Q: The target is a TusA-related sulfurtransferase from Salipaludibacillus, or possibly one domain of it: MQIKKLENGQAEIDVRELVNNGGHPKDDILQYLSSIPKGTITKIHVPHEAEPLVHLMKTYQVDVAREKLGEGHFCLHTIKR

The starting design is an 85-residue minibinder: SKEEELEELVEEIEELLKALKDREFPLEELAEIAFSLAENPLFEVESIDIEGDYLKVKLKIGEWEIEAIAEDGKVKSIKVKSSKN

In silico complex, binder last:
Amino acid sequence: MQIKKLENGQAEIDVRELVNNGGHPKDDILQYLSSIPKGTITKIHVPHEAEPLVHLMKTYQVDVAREKLGEGHFCLHTIKR
Amino acid sequence: SKEEELEELVEEIEELLKALKDREFPLEELAEIAFSLAENPLFEVESIDIEGDYLKVKLKIGEWEIEAIAEDGKVKSIKVKSSKN
């Protein structure tokens, strides 16, 4: 799972190809979110609503806004509390 | 009394949301307000969903559920529901 650091201090992760190829990045994503400082903003691109992941993020003290960008493309806008 | 405090909080939130109804409000600012509310431990943010100019926020406060929908930069719908009535 590749994490792209942006110039504004935010991070970006795109797992759409991984998931579309049958991968399950949930544990890697949650491990990353557990390791980052409070206030870190991460944008996570997924191919579906990812409801199970979104619900788990709440238990990891991560707030999520889900944006639908088109068919097969959602962005989870996350902030670490 | 926790129940009285929650009812008062929900009434205040409902009045605030009604005052915002039909006012133009940028979607970016609405999303930031929703994230700020999530910092308050009395609020449980069920979901924040964005598609273009459409924003839907669901909040849970005790047994109350508040759903606010904004579209085209305006708050369009506010729903408050309790399991008691």

How does it sit?

A: Every structure and outcome here comes from a prediction, with nothing measured at the bench. The binder's first strand pairs with a target strand, making backbone hydrogen bonds from Ile48 and Ile50 to target Arg66 and Lys68. Its Glu46 hydrogen-bonds to target Lys58, its Asp49 forms a salt bridge with target Arg66, and Phe35, on its second helix, rests against target Ile79.

Q: What does valine do in place of the binder's Ile61, a second-strand residue with no steady target contact?

A: Predicted affinity is essentially unchanged. Valine also stays clear of the target, so the missing methyl group seems unimportant.

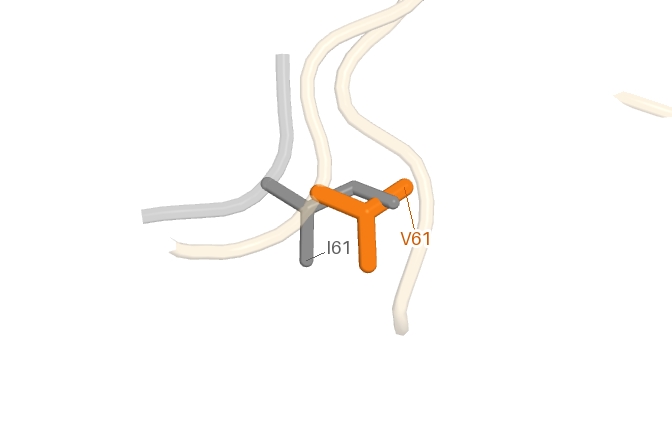
Valine in place of Ile61, with old side chains gray, new ones orange and target residues blue in the close-ups, though none is near enough to draw here. Only one of the repeated predictions is pictured each time, with dashes for its possible hydrogen bonds; the description keeps to bonds found in a majority of the models.

Q: The next mutant has aspartate in place of Val45, glutamine in place of Ile50 and tryptophan in place of Glu51. Val45 grazes target Lys58, while Ile50 and Glu51 lie against target Glu67 and Lys68 respectively.

A: This is a large predicted loss. The mutant cannot be placed confidently on the target. The substitutions may disturb the pairing strand, but none can be singled out.

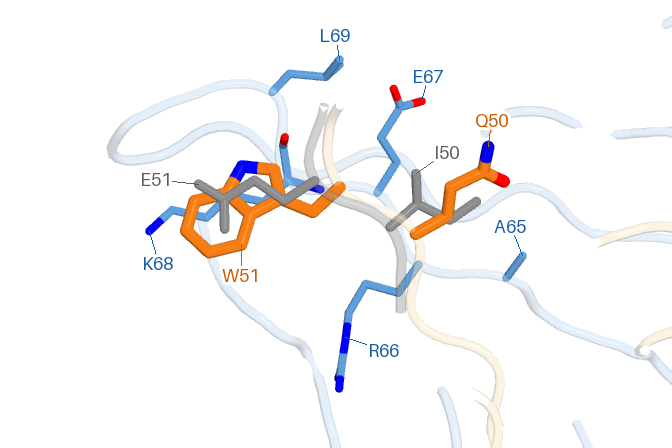
Glutamine at 50 and tryptophan at 51, laid onto the earlier pose beside target Ala65 through Leu69.

Q: What about lysine in place of Glu46, which hydrogen-bonds to target Lys58?

A: Affinity is expected to stay level. The bond persists, and because it involves the backbone, it probably tolerates the reversed charge.

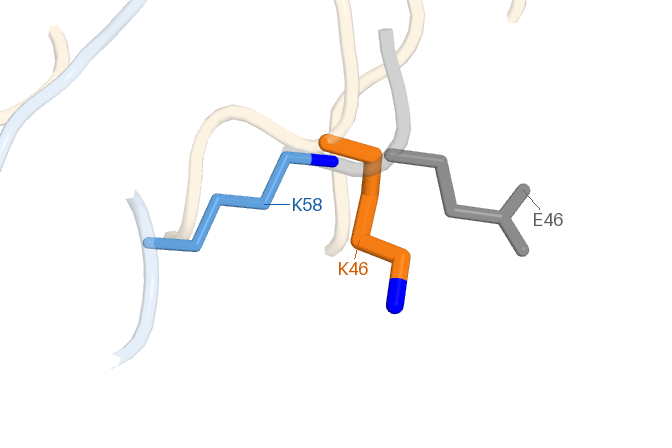
Lysine in place of Glu46, with target Lys58.

Q: And tyrosine in place of Ile48, which nestles against target Ala65 and pairs with target Arg66?

A: That is expected to reduce affinity sharply. No reliable arrangement emerges. The aromatic ring may be too bulky where the strands meet.

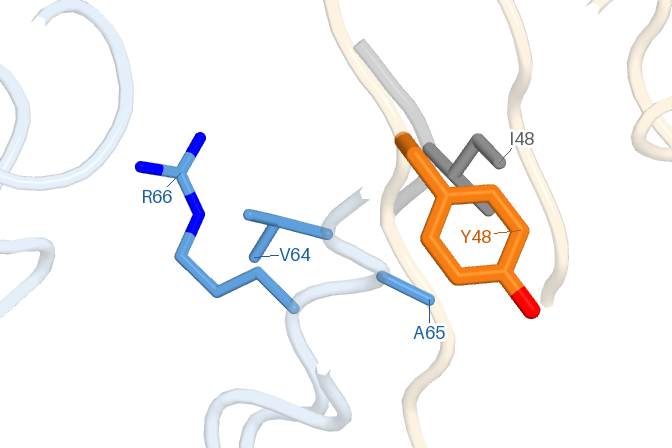
Tyrosine in place of Ile48, laid onto the earlier pose beside target Val64, Ala65 and Arg66.

Q: Ile50 pairs with target Arg66 and Lys68 and leans on target Glu67. What if alanine takes its place?

A: The prediction hardly moves, so the starting design remains the incumbent, the best so far. Alanine keeps those contacts, while binder Leu27 reaches target Glu67 and binder Glu28 forms a salt bridge with target Lys43. These additions may offset the smaller side chain.

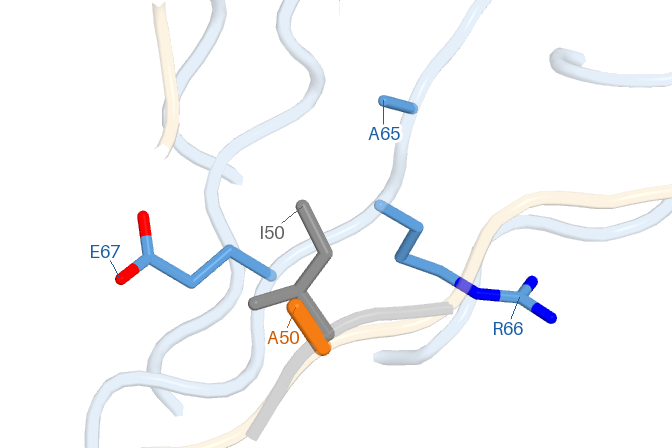
Alanine in place of Ile50, with target Ala65, Arg66 and Glu67.

Q: How does valine fare in place of the binder's Phe43, a loop residue without steady target contact?

A: It brings a predicted gain, and this mutant becomes the incumbent. Valine makes no steady contact either, but the binder shifts and its Phe35 leaves target Ile79. The contacts do not explain the gain, which may come indirectly from how the binder settles.

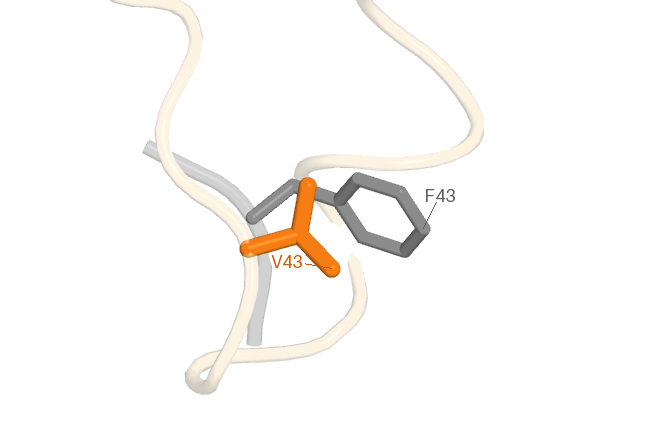
Valine in place of Phe43, with no target residue near enough to draw.

Q: With Val43 carried forward, what about lysine in place of Ile50, against target Glu67?

A: The result is a predicted loss. Lysine keeps the backbone bonds and even adds a salt bridge to target Glu67. A long, flexible, charged side chain may cost more here than the bridge repays.

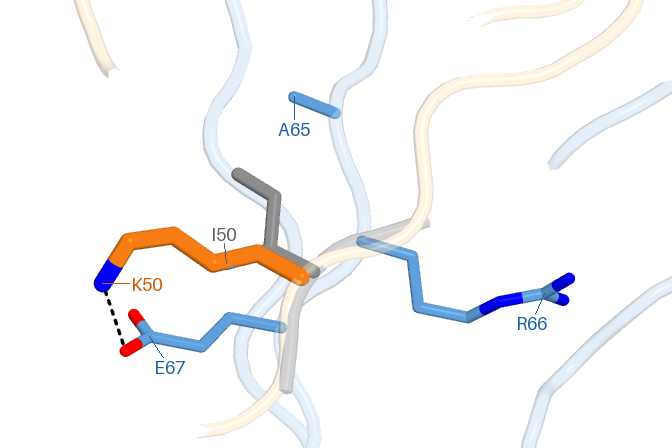
Lysine in place of Ile50, with target Ala65, Arg66 and Glu67.

Q: And asparagine in place of Asp53, in a loop that stays off the target?

A: No real change is predicted. Asparagine finds no partner on the target, so this charge appears dispensable.

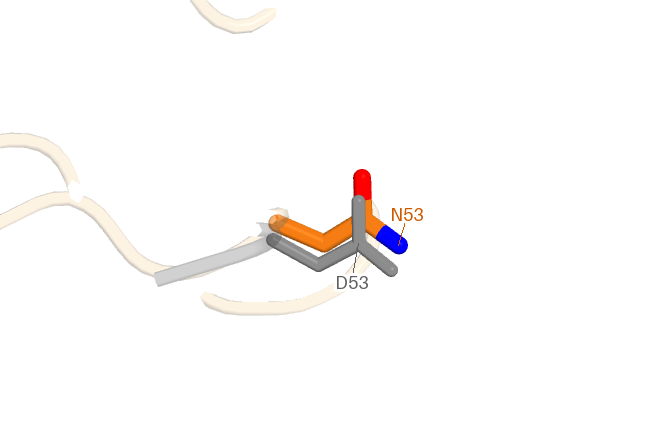
Asparagine in place of Asp53, with no target residue near enough to draw.

Q: Now take lysine in place of Arg23, isoleucine in place of Ala31 and tyrosine in place of Phe35. Of the old residues, only Phe35 holds a contact, now with target Asp63.

A: Together they are expected to enhance affinity, and all pass into the new incumbent. Lys23, in a loop, stays off the target. On the second helix, Ile31 brushes target Ala65, while Tyr35 lies against target Asp63 and Val64 and hydrogen-bonds to the latter's backbone. Fuller packing by the helix may help, though this mutant cannot apportion the credit.

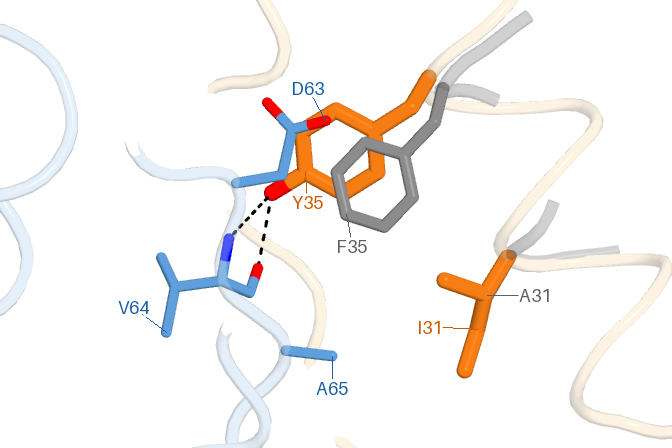
Tyrosine at 35 and isoleucine at 31, with target Asp63, Val64 and Ala65.

Q: What does leucine do in place of Ile50, still paired with the target strand and touching its Glu67?

A: It is expected to reduce affinity. The contacts are the same and offer no explanation. Isoleucine's branching near the backbone suits strands, and leucine may fit less neatly, although the tolerance of alanine suggests such branching is not essential.

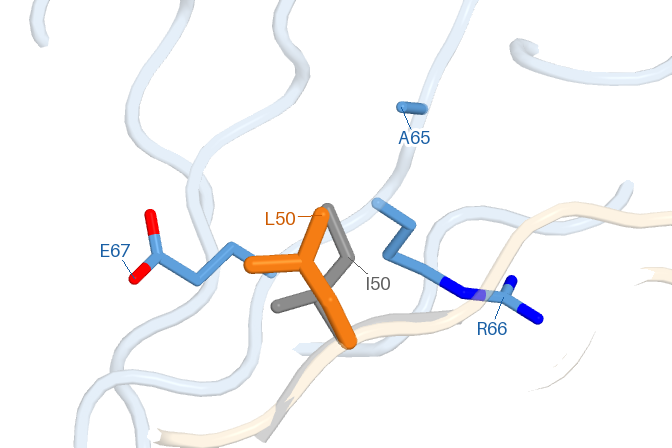
Leucine in place of Ile50, with target Ala65, Arg66 and Glu67.

Q: Consider glutamine in place of Val45, glutamate in place of Asp49 and aspartate in place of Glu51. The old residues respectively make a backbone hydrogen bond to target Lys58, bridge to target Arg66 and rest on target Lys68.

A: The predicted loss is large. The complex has no dependable pose, even though the charges are preserved. Side-chain length or strand preference may matter, but the individual effects are unresolved.

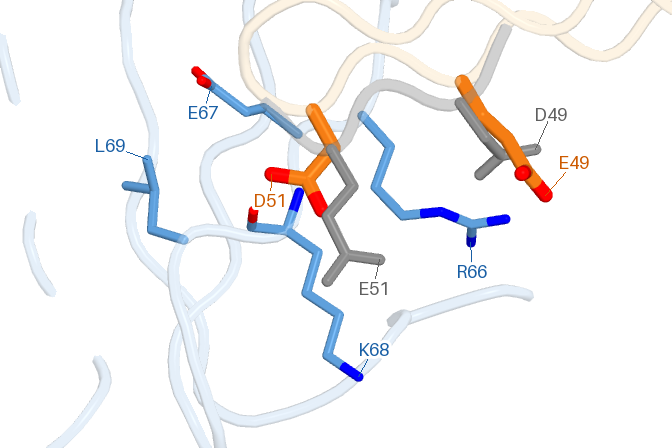
Glutamate at 49 and aspartate at 51, laid onto the earlier pose beside target Arg66 through Leu69.

Q: Another mutant has proline in place of Tyr35, aspartate in place of Glu44 and asparagine in place of Asp49. Tyr35 meets target Asp63 and Val64, Glu44 skims target Lys58, and Asp49 bridges to target Arg66.

A: Predicted affinity falls steeply. The binder shifts, and Pro35 has no steady hold on the target. Asp44 gains a salt bridge to target Lys58, while Asn49 has only a hydrogen bond to target Arg66. Proline removes the ring and tends to break helices, making it a plausible but unproven cause.

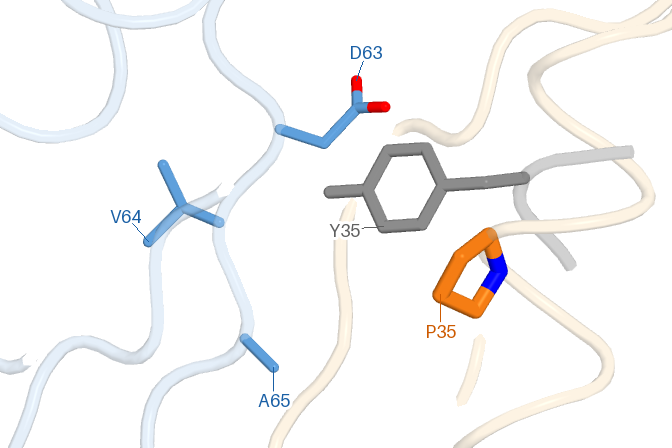
Proline in place of Tyr35, with target Asp63, Val64 and Ala65.

Q: What about glycine alone in place of Asp49, the salt-bridge partner of target Arg66?

A: A predicted loss follows. Glycine scarcely reaches the arginine, although binder Ile31 settles against target Ala65. The missing charge pair and a floppier strand could both contribute.

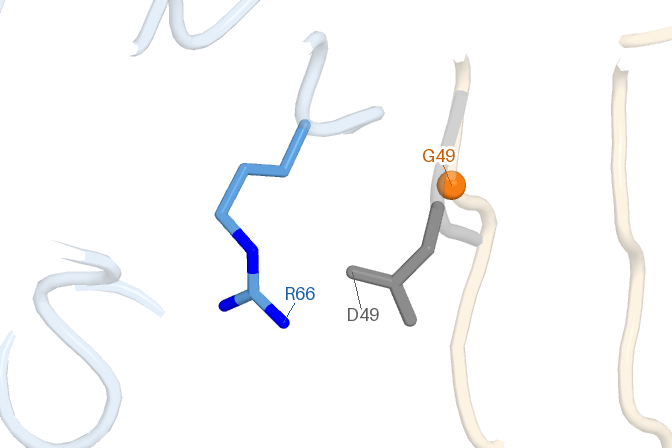
Glycine in place of Asp49, with target Arg66.

Q: And phenylalanine in place of Tyr35, which touches target Asp63 and Val64 and hydrogen-bonds to the Val64 backbone?

A: This is a large predicted gain, making it the incumbent. The ring now lies against target Asp63, Val64, Ala65 and Ile79, with a backbone hydrogen bond between Phe35 and target Arg81. Binder Ile31 packs against target His77, and binder Glu28 bridges to target Lys43.

Only a hydroxyl has gone, so its hydrogen bond may have held the helix in a poorer position. Since phenylalanine is the original residue, the earlier gain likely owes more to Ile31, Lys23 or both.

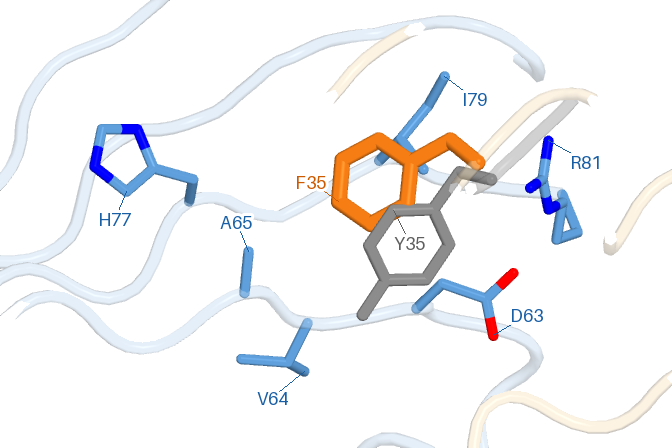
Phenylalanine in place of Tyr35, with the old binder laid onto the new pose beside target Asp63, Val64, Ala65, His77, Ile79 and Arg81.

Q: What follows from glutamate in place of Ile31, arginine in place of Glu39 and asparagine in place of Ile50? Ile31 rests on target His77, Glu39 grazes target Arg81, and Ile50 pairs with the target strand.

A: They are expected to reduce affinity greatly. The mutant's placement is uncertain. Nonpolar packing residues turn polar, and a positive charge may approach target Arg81; any of these could be responsible.

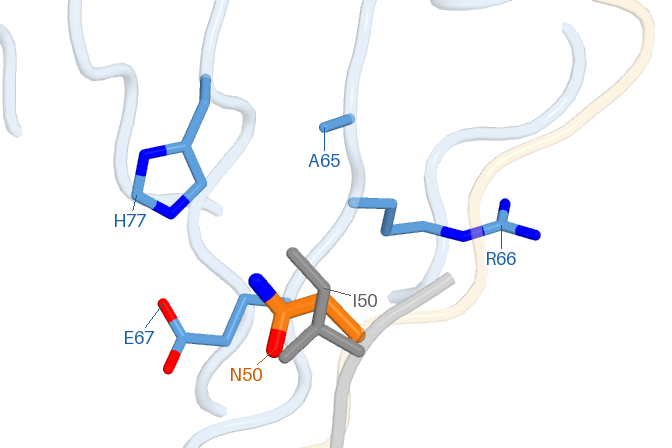
Asparagine in place of Ile50, laid onto the earlier pose beside target Ala65, Arg66, Glu67 and His77.

Q: Suppose there is isoleucine in place of Leu16, isoleucine in place of Ala70 and leucine in place of Lys84. These sit in the first helix, third strand and a loop, all without steady target contact.

A: Predicted affinity holds about even, and the incumbent stays. The replacements also remain off the target, which probably explains the indifference.

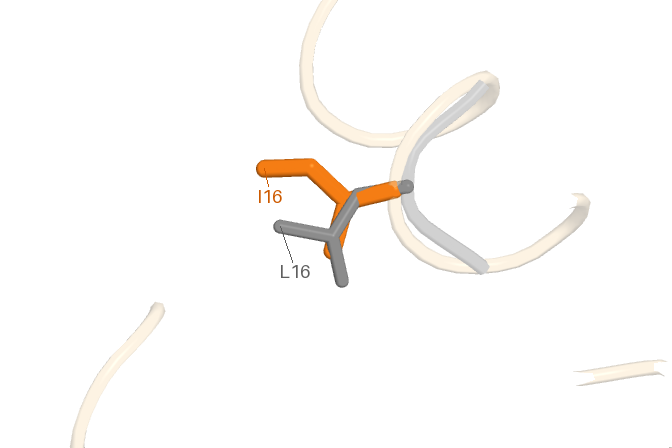
Isoleucine in place of Leu16, with no target residue near enough to draw.

Q: What about lysine in place of Val10, arginine in place of Lys23 and alanine in place of Ile31? Only Ile31 touches the target, at His77.

A: The combination gives a large predicted loss. None of the new residues makes steady contact. Binder Glu28 loses its bridge to target Lys43, and binder Phe35 leaves target Ala65 and Ile79. Ile31 may brace the helix against the target, but lysine at 10, in the first helix, could also unsettle the fold.

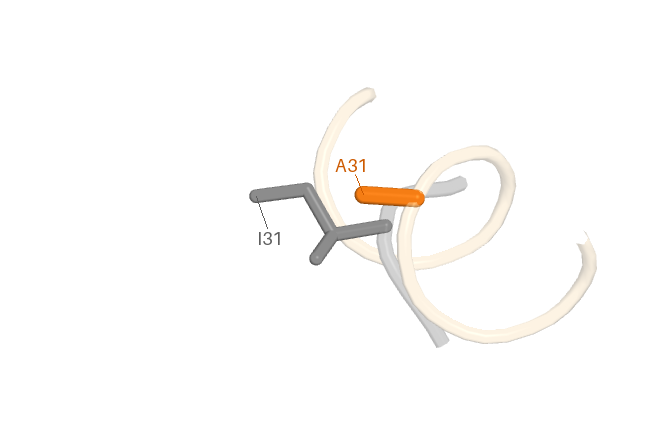
Alanine in place of Ile31, with the old binder laid onto the new pose and no target residue near enough to draw.

Q: And arginine in place of Ile50, which pairs with target Arg66 and Lys68 and leans on target Glu67?

A: Affinity is expected to drop heavily. Arginine keeps those local contacts, but the second helix loses its hold on target Lys43, His77 and Ala65. The long side chain may crowd the helix out of position.

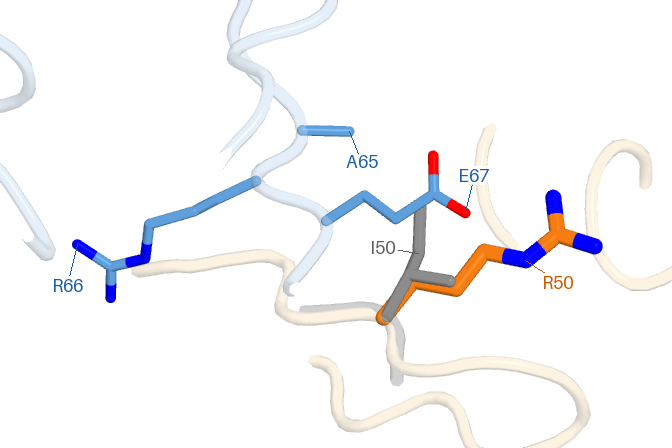
Arginine in place of Ile50, with target Ala65, Arg66 and Glu67.

Q: Which design is best overall?

A: It is the incumbent carrying Lys23, Ile31 and Val43, with Phe35 restored. It has a confidently modelled interface and a large predicted gain over the start.

Its sequence is: SKEEELEELVEEIEELLKALKDKEFPLEELIEIAFSLAENPLVEVESIDIEGDYLKVKLKIGEWEIEAIAEDGKVKSIKVKSSKN

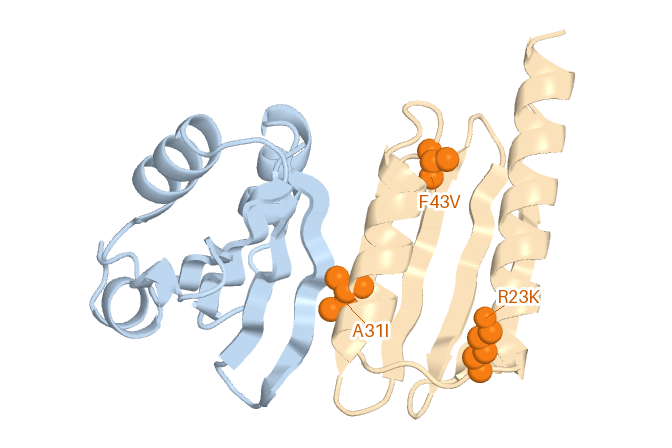
The whole final complex, with the target pale blue, the binder pale orange and side chains that differ from the start as orange spheres.

Q: What does this target want from a binder?

A: The predictions favor a strand paired with target Arg66 and Lys68, with a helix packed alongside. On the binder's strand, they favor isoleucine at 48 against target Ala65, aspartate at 49 facing target Arg66, and a compact nonpolar residue at 50. Isoleucine serves there, and alanine matches it in the starting design. Position 46 bonds through its backbone and accepts either charge tried.

On the helix, they favor phenylalanine at 35, spanning target Asp63 through Ala65 and Ile79. Isoleucine at 31 against target His77 and glutamate at 28 facing target Lys43 accompany the best result, though neither is tested alone. Away from the interface, valine is preferred to phenylalanine at binder position 43.

They disfavor tyrosine at 35 or 48, glycine at 49, and leucine, lysine or arginine at 50. An added salt bridge or hydrogen bond does not ensure a predicted gain, and the fit of strand and helix together appears to matter more.